# Side-chain swaps in a minibinder against a Pseudovibrio phosphatase

The target was a protein-tyrosine-phosphatase from Pseudovibrio.

Target sequence: MVVKQRRVLFVCLGNICRSPLAEGVFRHHVKQAGLEEQIYVDSAGTANWHRGKKPDIRSIQTAQKHGIDISNQEARQLEDEDFEKFHYIVAMDSTNLANIQAKAPYLHTANVRLLLQDEQKDVPDPYYGANEGFDEVYELVRGGTYNFLQEIRDVMEPTEI

Starting minibinder sequence: QKIDFSKMTHEEFFKRFSELQELAKKGDPNPLKEMAKEMAEQMGMSPEEAEKLLKEKGFGDDFDPDDDSAFDVLDEMMKKIKQ

Here is the predicted structure of the unmutated complex.
């Protein structure tokens, strides 16, 4: 059996709009690359107020337009053990990043970063906006998670031929 | 100064709610009830309509500030204000 080499956690504020979509889209990229046995993905929120809820219907619909089903996810809050369990904790925006860093245990092993780190760019929070904001989020997430997968692949040990 | 909820970000709302929930646990009057009244007014409700709605939604005399449903009520009101 192949052991999971990398564990990735996507984090936004509520874990109902952005990070569920990032989880679903990234999982899709992983599957397309044939890496399902090597890469584990999850998502969480910095706040607890949506805990237990399904993703926002607008995120579900946006993912579904692209053949991605996120409807079975449930919101949860980022926990201290996530910082040891996950190799990467990936923030959707700079506010999420700051909140993750503030919560991090003093000594932890996770690589905490922004999804669009090379661009120094946020994935905007679509929660209070119109539906078009969810399409923008999808496009940023699709490109960002694809590029991030390539970055992870560059540091992973090759599986046998 | 009155808060313009139409300008409040999602992050600011979470923070403000959490702050007022802590204050509500300490005393009377309930500041979450006052926030809910202000939000109802910004939705265009009369004071009477607001009081009736808030009582139906659990912001009456027996309001429990630890009740998770209070967040959901105010979050839904925020969505309507933002439309």
């Amino acid at each position: 059996m192949v052991v999971k080499q990398r564990r990735v956690l996507f984090v936004c504020l509520g874990n109902i709009c952005r990070s569920p979509l990032a989880e679903g889209v990234f999982r899709h990229h992983v599957k397309q690359a044939g890496l399902e046995e090597q890469i584990y993905v999850d998502s969480a929120g910095t706040a607890n107020w949506h805990r237990g809820k399904k993703p926002d219907i607008r995120s579900i619909q946006t993912a579904q337009k692209h053949g991605i089903d996120i409807s079975n996810q449930e919101a949860r809050q980022l926990e201290d053990e996530d910082f040891e369990k996950f190799h990467y904790i990936v923030a959707m925006d700079s506010t999420n990043l700051a909140n993750i860093q503030a919560k991090a245990p003093y000594l932890h092993t996770a690589n905490v970063r922004l999804l669009l780190q090379d661009e120094q760019k946020d994935v905007p929070d679509p929660y209070y906006g119109a539906n078009e904001g969810f399409d923008e989020v999808y496009e940023l997430v699709r490109g960002g998670t694809y590029n991030f997968l390539q970055e992870i692949r560059d540091v992973m040990e090759p599986t046998e031929i | 100064q009155k808060i313009d909820f139409s300008k409040m970000t999602h992050e600011e709302f979470f923070k403000r709610f959490s702050e007022l929930q802590e204050l509500a646990k300490k005393g009377d009057p309930n500041p979450l009830k006052e926030m809910a009244k202000e939000m109802a007014e910004q939705m265009g409700m009369s004071p009477e309509e607001a009081e009736k709605l808030l009582k139906e939604k659990g912001f009456g005399d027996d309001f429990d500030p630890d009740d998770d449903s209070a967040f959901d009520v105010l979050d839904e009101m925020m969505k309507k204000i933002k439309q």

All structures and binding outcomes described here were computed rather than measured.

Round 1. His10Asn, in helix 1 of the binder, improved predicted binding over the starting design. The histidine had rested against target Leu13, Asp125, Tyr127 and Tyr128 and hydrogen-bonded to Asp125. Asparagine kept that bond, still touched the leucine and both tyrosines, and added a hydrogen bond to Tyr128, although binder Gln21 lost contact with target Trp49. A compact amide probably suited these polar loop residues, and the variant became the incumbent.

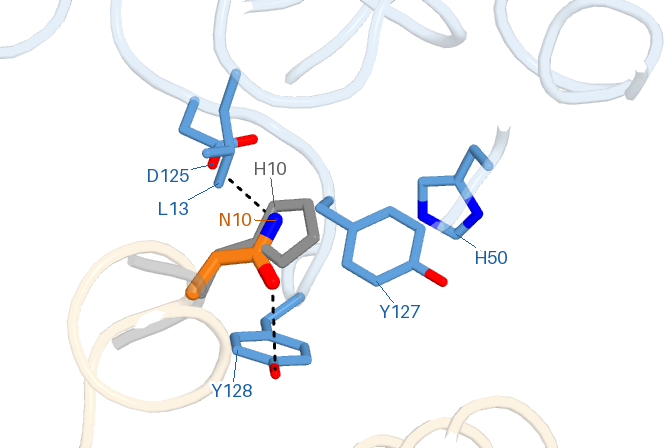
His10Asn, with the old side chain in gray, the new one in orange, and target Leu13, His50, Asp125, Tyr127 and Tyr128 in blue. Dashes in these pictures mark polar contacts in a single prediction; the discussion ignores those that don't recur across predictions.

Round 2. The helix 1 swap Phe17Tyr was strongly disfavored by the calculation. Phenylalanine had lain against target Trp49, whereas the tyrosine variant could not be placed reliably on the target. The added hydroxyl may have been costly to bury in a nonpolar contact.

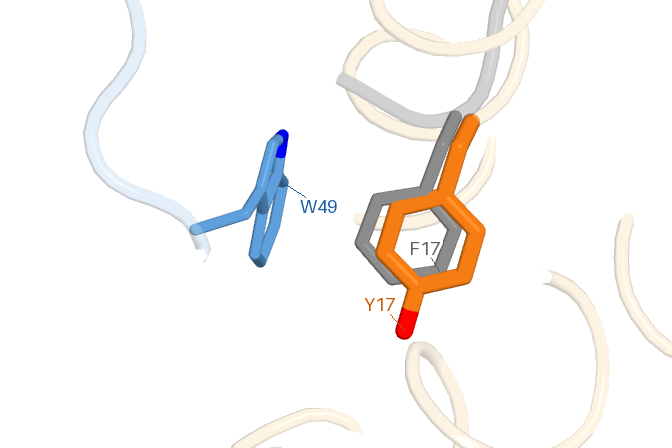
Phe17Tyr beside target Trp49.

Round 3. Phe71Tyr, in binder helix 4, reduced predicted binding. The original ring had touched target Trp49 and His50, but tyrosine retained only Trp49. The hydrogen bond from binder Asn10 to target Tyr128 and a salt bridge from binder Asp68 to target Arg51 also disappeared, suggesting that accommodating the hydroxyl shifted the wider interface.

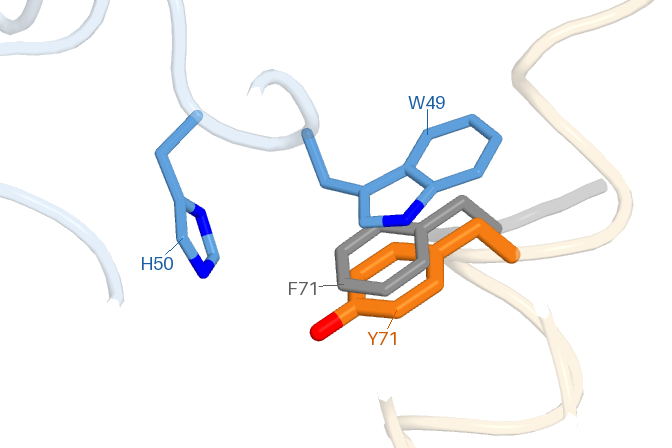
Phe71Tyr with target Trp49 and His50.

Round 4. A variant combining Asn10Phe and Phe71Tyr was predicted to bind much worse than the incumbent. No dependable model of the complex emerged. A phenylalanine side chain could not supply the hydrogen bonds that Asn10 had made to target Asp125 and Tyr128, which plausibly compounded the penalty already seen for Phe71Tyr, though Asn10Phe was not tested alone.

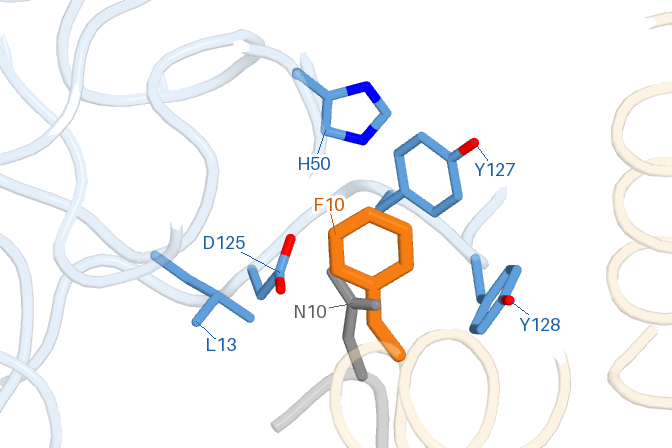
Asn10Phe among target Leu13, His50, Asp125, Tyr127 and Tyr128.

Round 5. Phe14Leu, in helix 1, left predicted binding essentially unchanged. Phenylalanine had reached target Leu13, Ala47, Trp49 and His50; leucine reached only Leu13 and Trp49, while binder Gln21 regained its contact with Trp49. The broader reach of the ring therefore appeared dispensable, but the swap offered no clear advantage and was not kept.

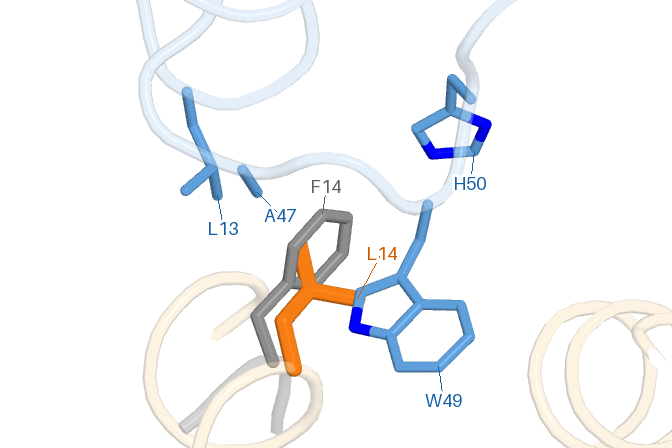
Phe14Leu with target Leu13, Ala47, Trp49 and His50.

Round 6. Together, the helix 4 swaps Asp75Gln and Lys82Arg were predicted to be highly deleterious. In the incumbent, Asp75 had touched and hydrogen-bonded to target Tyr127, and Lys82 had leaned on target Tyr128. The variant's position on the target was uncertain, and this round could not separate the effect of removing the carboxylate from that of introducing arginine.

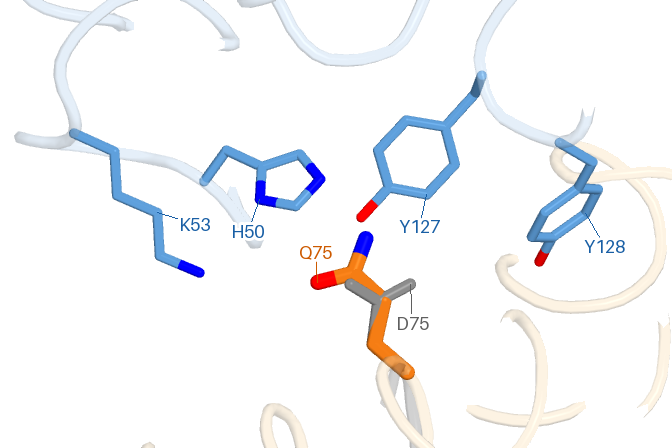
Asp75Gln, overlaid on the earlier design's pose, with target His50, Lys53, Tyr127 and Tyr128.

Round 7. Predicted binding was sharply reduced by Phe13Ile in helix 1. Phe13 had only grazed target Tyr128, so its interface contacts did not explain why the variant lacked a reliable bound arrangement. The ring may instead have supported the binder's own fold in a way that isoleucine could not.

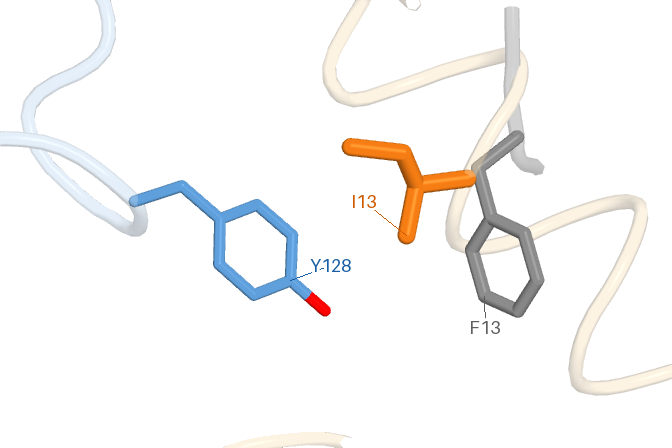
Phe13Ile near target Tyr128.

Round 8. The calculation heavily disfavored Glu11Pro, also in helix 1. Glutamate had sat against target Leu13 and Thr95, and no trustworthy complex was obtained with proline. Because proline lacks a backbone amide hydrogen and restricts the chain, it may have distorted this part of the helix as well as removing the glutamate's contacts.

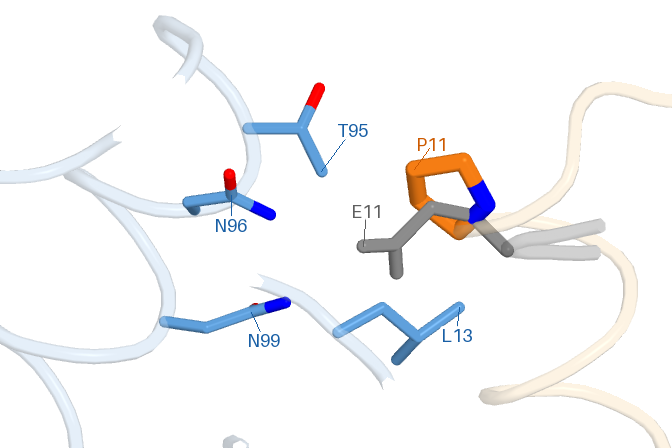
Glu11Pro with target Leu13, Thr95, Asn96 and Asn99.

Round 9. With Glu11Trp at the same position, the design was predicted to bind far worse. Its placement was too uncertain to show whether tryptophan preserved the contacts with target Leu13 and Thr95. A bulky indole was probably a poor substitute for a flexible, polar side chain near target Asn96 and Asn99.

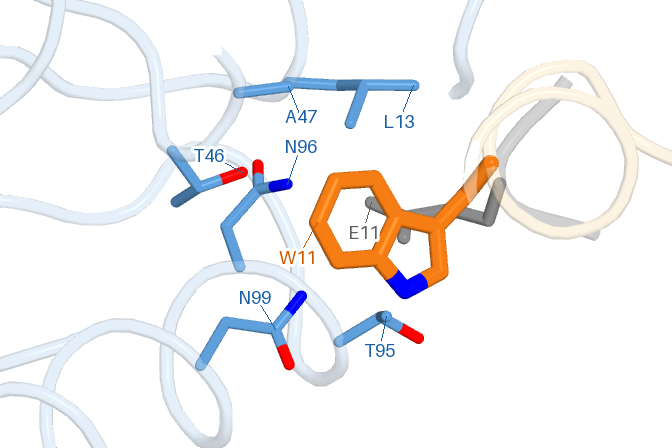
Glu11Trp, overlaid on the earlier design's pose, with target Leu13, Thr46, Ala47, Thr95, Asn96 and Asn99.

Round 10. Phe17Ile, in helix 1, greatly reduced predicted binding. The swap removed the ring that had met target Trp49 and left no well-defined binding mode. Taken with the tyrosine result, this suggested that neither hydrophobicity nor aromaticity alone sufficed, and that the position favored a flat, wholly nonpolar ring.

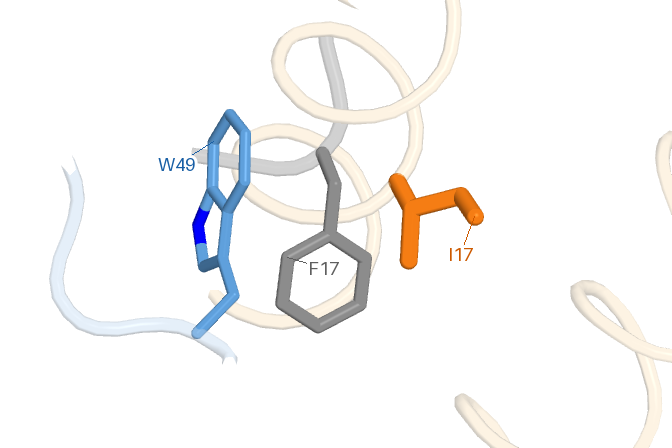
Phe17Ile beside target Trp49.

Round 11. Ser18Met, the next position along helix 1, was predicted to be deleterious. Serine had formed a hydrogen bond with target Trp49, while the methionine variant could not be positioned with confidence. Loss of the hydroxyl, the greater length of methionine, or both could have been responsible.

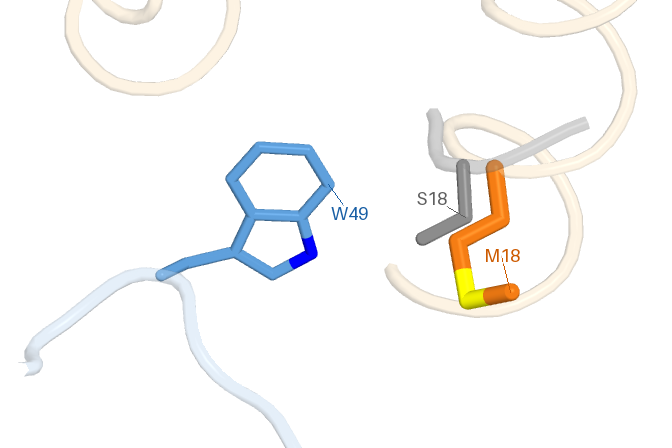
Ser18Met next to target Trp49.

Round 12. Made alone in helix 4, Lys82Arg was strongly disfavored by the calculation. The complex in which lysine had lain along target Tyr128 gave way to an unreliable model. Positive charge was conserved, so the broader guanidinium group may have fitted poorly. This swap was sufficient for a loss like that in round 6, leaving the effect of Asp75Gln unresolved.

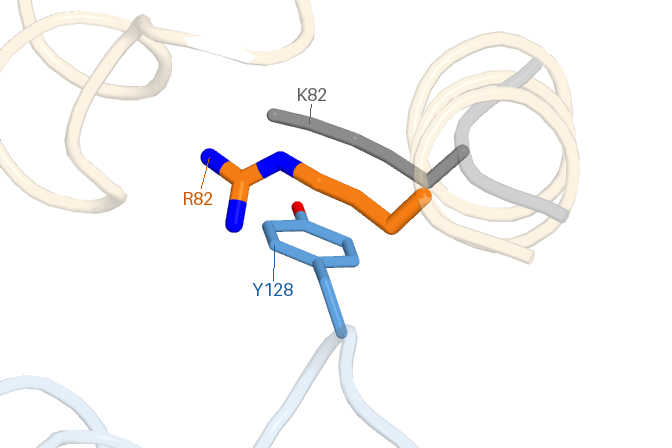
Lys82Arg beside target Tyr128.

Round 13. Phe14His, in helix 1, greatly improved predicted binding. Of the phenylalanine's contacts with target Leu13, Ala47, Trp49 and His50, histidine kept only Leu13. Elsewhere, binder Glu11 gained a hydrogen bond to target Asn96 and binder Gln21 returned to Trp49, while binder Asn10 lost its hydrogen bond to target Tyr128. These contacts did not readily explain so large a gain. Since leucine had been neutral, the polarity or shape of the imidazole may have mattered more than smaller size. This design became the incumbent, carrying His10Asn and Phe14His.

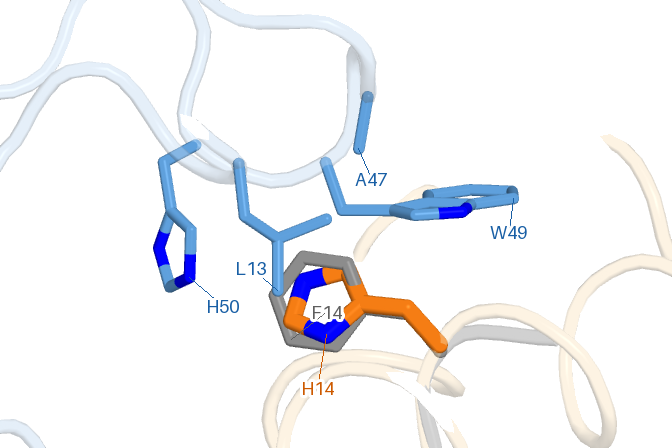
Phe14His with target Leu13, Ala47, Trp49 and His50.

Round 14. The helix 1 swap Asn10Glu was predicted to be severely deleterious. Glutamate still touched target Leu13, Tyr127 and Tyr128, but the hydrogen bond to Asp125 was replaced by a close approach of negative charges. That repulsion apparently outweighed new hydrogen bonds from binder Glu11 to target Asn99 and from binder Asp75 to target Tyr128, as well as relief of a like-charge pairing between binder Glu11 and target Asp93.

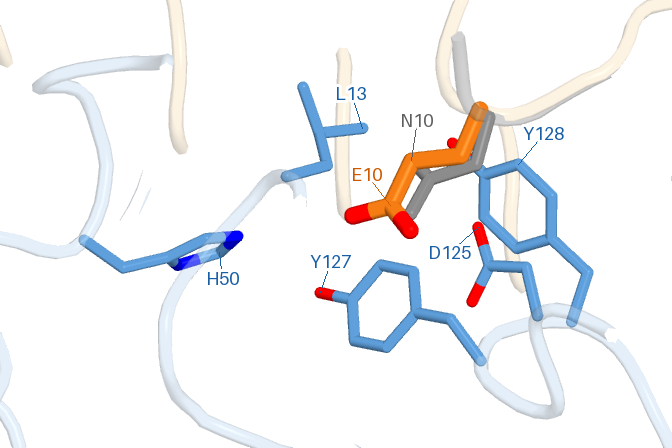
Asn10Glu among target Leu13, His50, Asp125, Tyr127 and Tyr128.

Round 15. Pairing Phe71Met with Lys79Tyr in helix 4 markedly reduced predicted binding. Phe71 had rested on target Trp49 and His50, and Lys79 on target Tyr127 and Tyr128; the variant had no credible docked arrangement. Losing an aromatic ring at one site or replacing a flexible cation with a rigid ring at the other could have caused this, but neither swap was isolated.

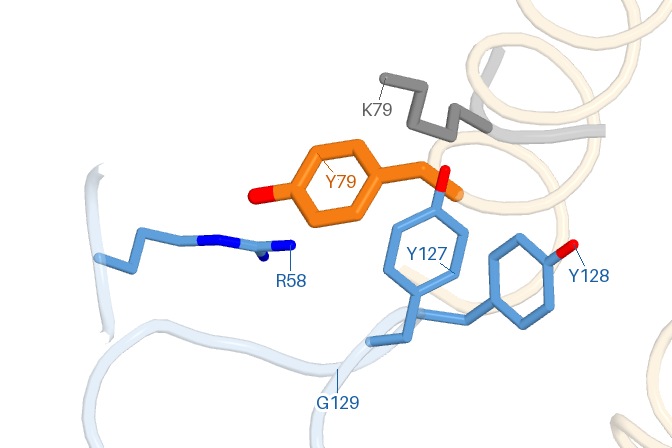
Lys79Tyr with target Arg58, Tyr127, Tyr128 and Gly129.

Round 16. Gln21Val in helix 1 and Asp68Gln in helix 4 were jointly favored by the calculation. Valine maintained the contact that Gln21 had made with target Trp49. At binder position 68, the salt bridge to target Arg51 was exchanged for hydrogen bonds to the backbone of Trp49 and Arg51, along with packing against Trp49. The longer, neutral amide may have fitted this loop more closely, and nonpolar valine may have suited the indole, but their contributions could not be separated. Both swaps entered the incumbent.

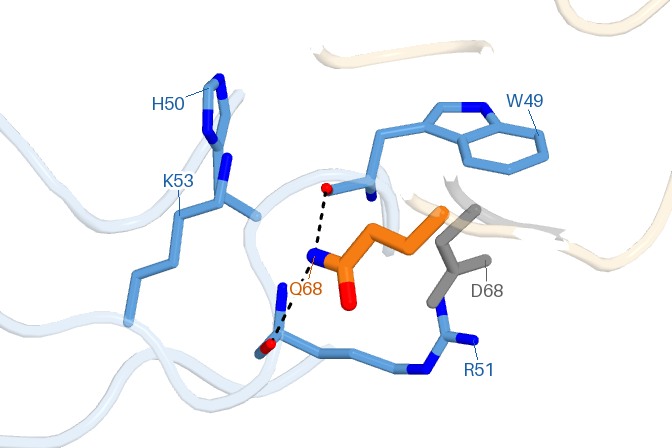
Asp68Gln with target Trp49, His50, Arg51 and Lys53.

Round 17. The design bearing Glu11Arg in helix 1 and Asp72Ser in helix 4 was predicted to bind much worse. Glu11 had touched target Leu13 and Thr95 and hydrogen-bonded to Asn96, close to the like charge of Asp93, while Asp72 had formed a salt bridge with target Lys53. Although arginine could in principle have complemented Asp93, no reliable complex resulted. Its bulk, the removal of the salt bridge, or both may have been to blame.

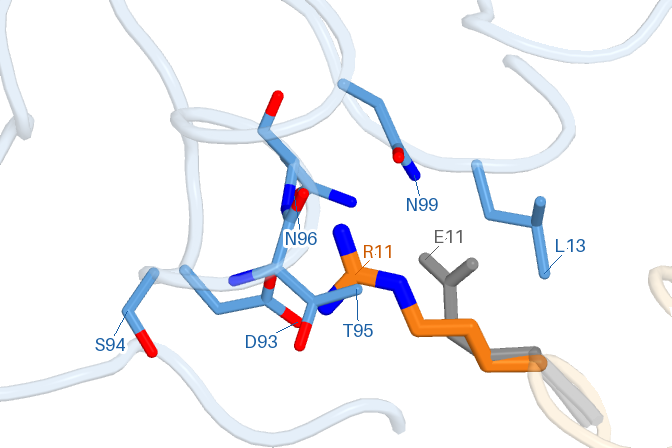
Glu11Arg, overlaid on the earlier design's pose, with target Leu13, Asp93, Ser94, Thr95, Asn96 and Asn99.

Round 18. Glu11Leu, in helix 1, reduced predicted binding by a wide margin. Leucine touched only target Thr95, giving up the contact with Leu13 and the hydrogen bond to Asn96. Removing the negative charge near target Asp93 did not compensate, which suggested that glutamate's reach and polar tip were worth their electrostatic cost. The incumbent was retained.

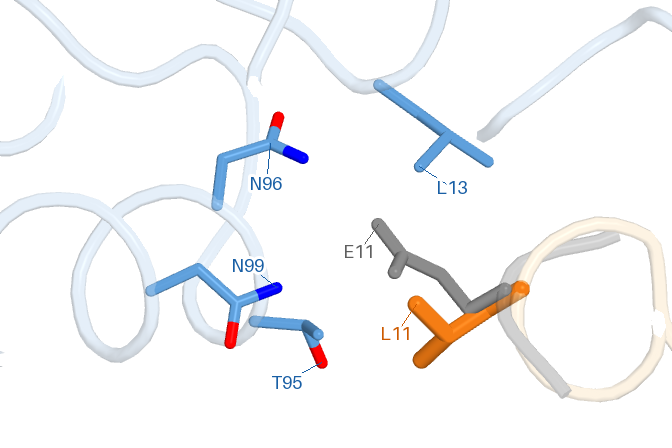
Glu11Leu with target Leu13, Thr95, Asn96 and Asn99.

The best design overall was the incumbent from round 16, carrying His10Asn, Phe14His, Gln21Val and Asp68Gln. It was predicted to bind far better than the starting design, and its interface was modelled with confidence.

Final minibinder sequence: QKIDFSKMTNEEFHKRFSELVELAKKGDPNPLKEMAKEMAEQMGMSPEEAEKLLKEKGFGDDFDPDDQSAFDVLDEMMKKIKQ

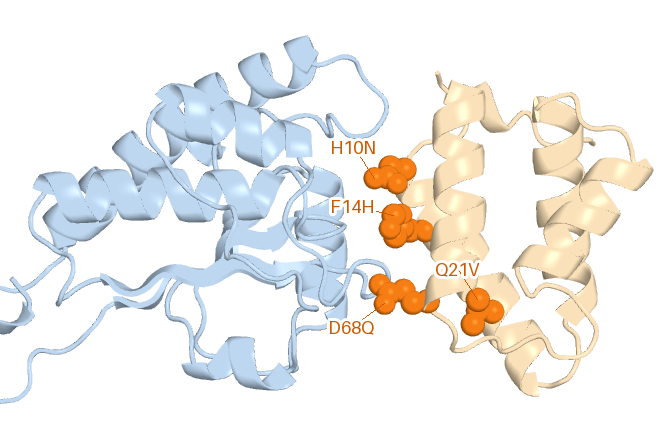
The final complex, with the target in pale blue, the binder in pale orange, and side chains that differ from the start as orange spheres.

Overall, the predictions favored a binder whose helices 1 and 4 engaged the target loops bearing Leu13, Trp49 and the Tyr127–Tyr128 pair. Around target Trp49, they preferred phenylalanine at binder positions 17 and 71, a small hydrogen-bonding serine at 18, and the combination of valine at 21 with a backbone-binding glutamine at 68. Around target Leu13, they preferred polar binder residues: a neutral Asn10 bonded to target Asp125, Glu11 reaching target Asn96, and His14, which also touched Trp49 in the final model. Binder Asp75, Met78, Lys79 and Lys82 covered the target tyrosines, and binder Asp72 paired with target Lys53, although only Lys82 among these was probed alone.

The calculations argued against a negative charge at binder position 10, proline or large hydrophobic residues at 11, ring hydroxyls at 17 or 71, isoleucine at 13 or 17, methionine at 18 and arginine at 82. They appeared to reward well-placed polar groups beside preserved aromatic packing more than added bulk.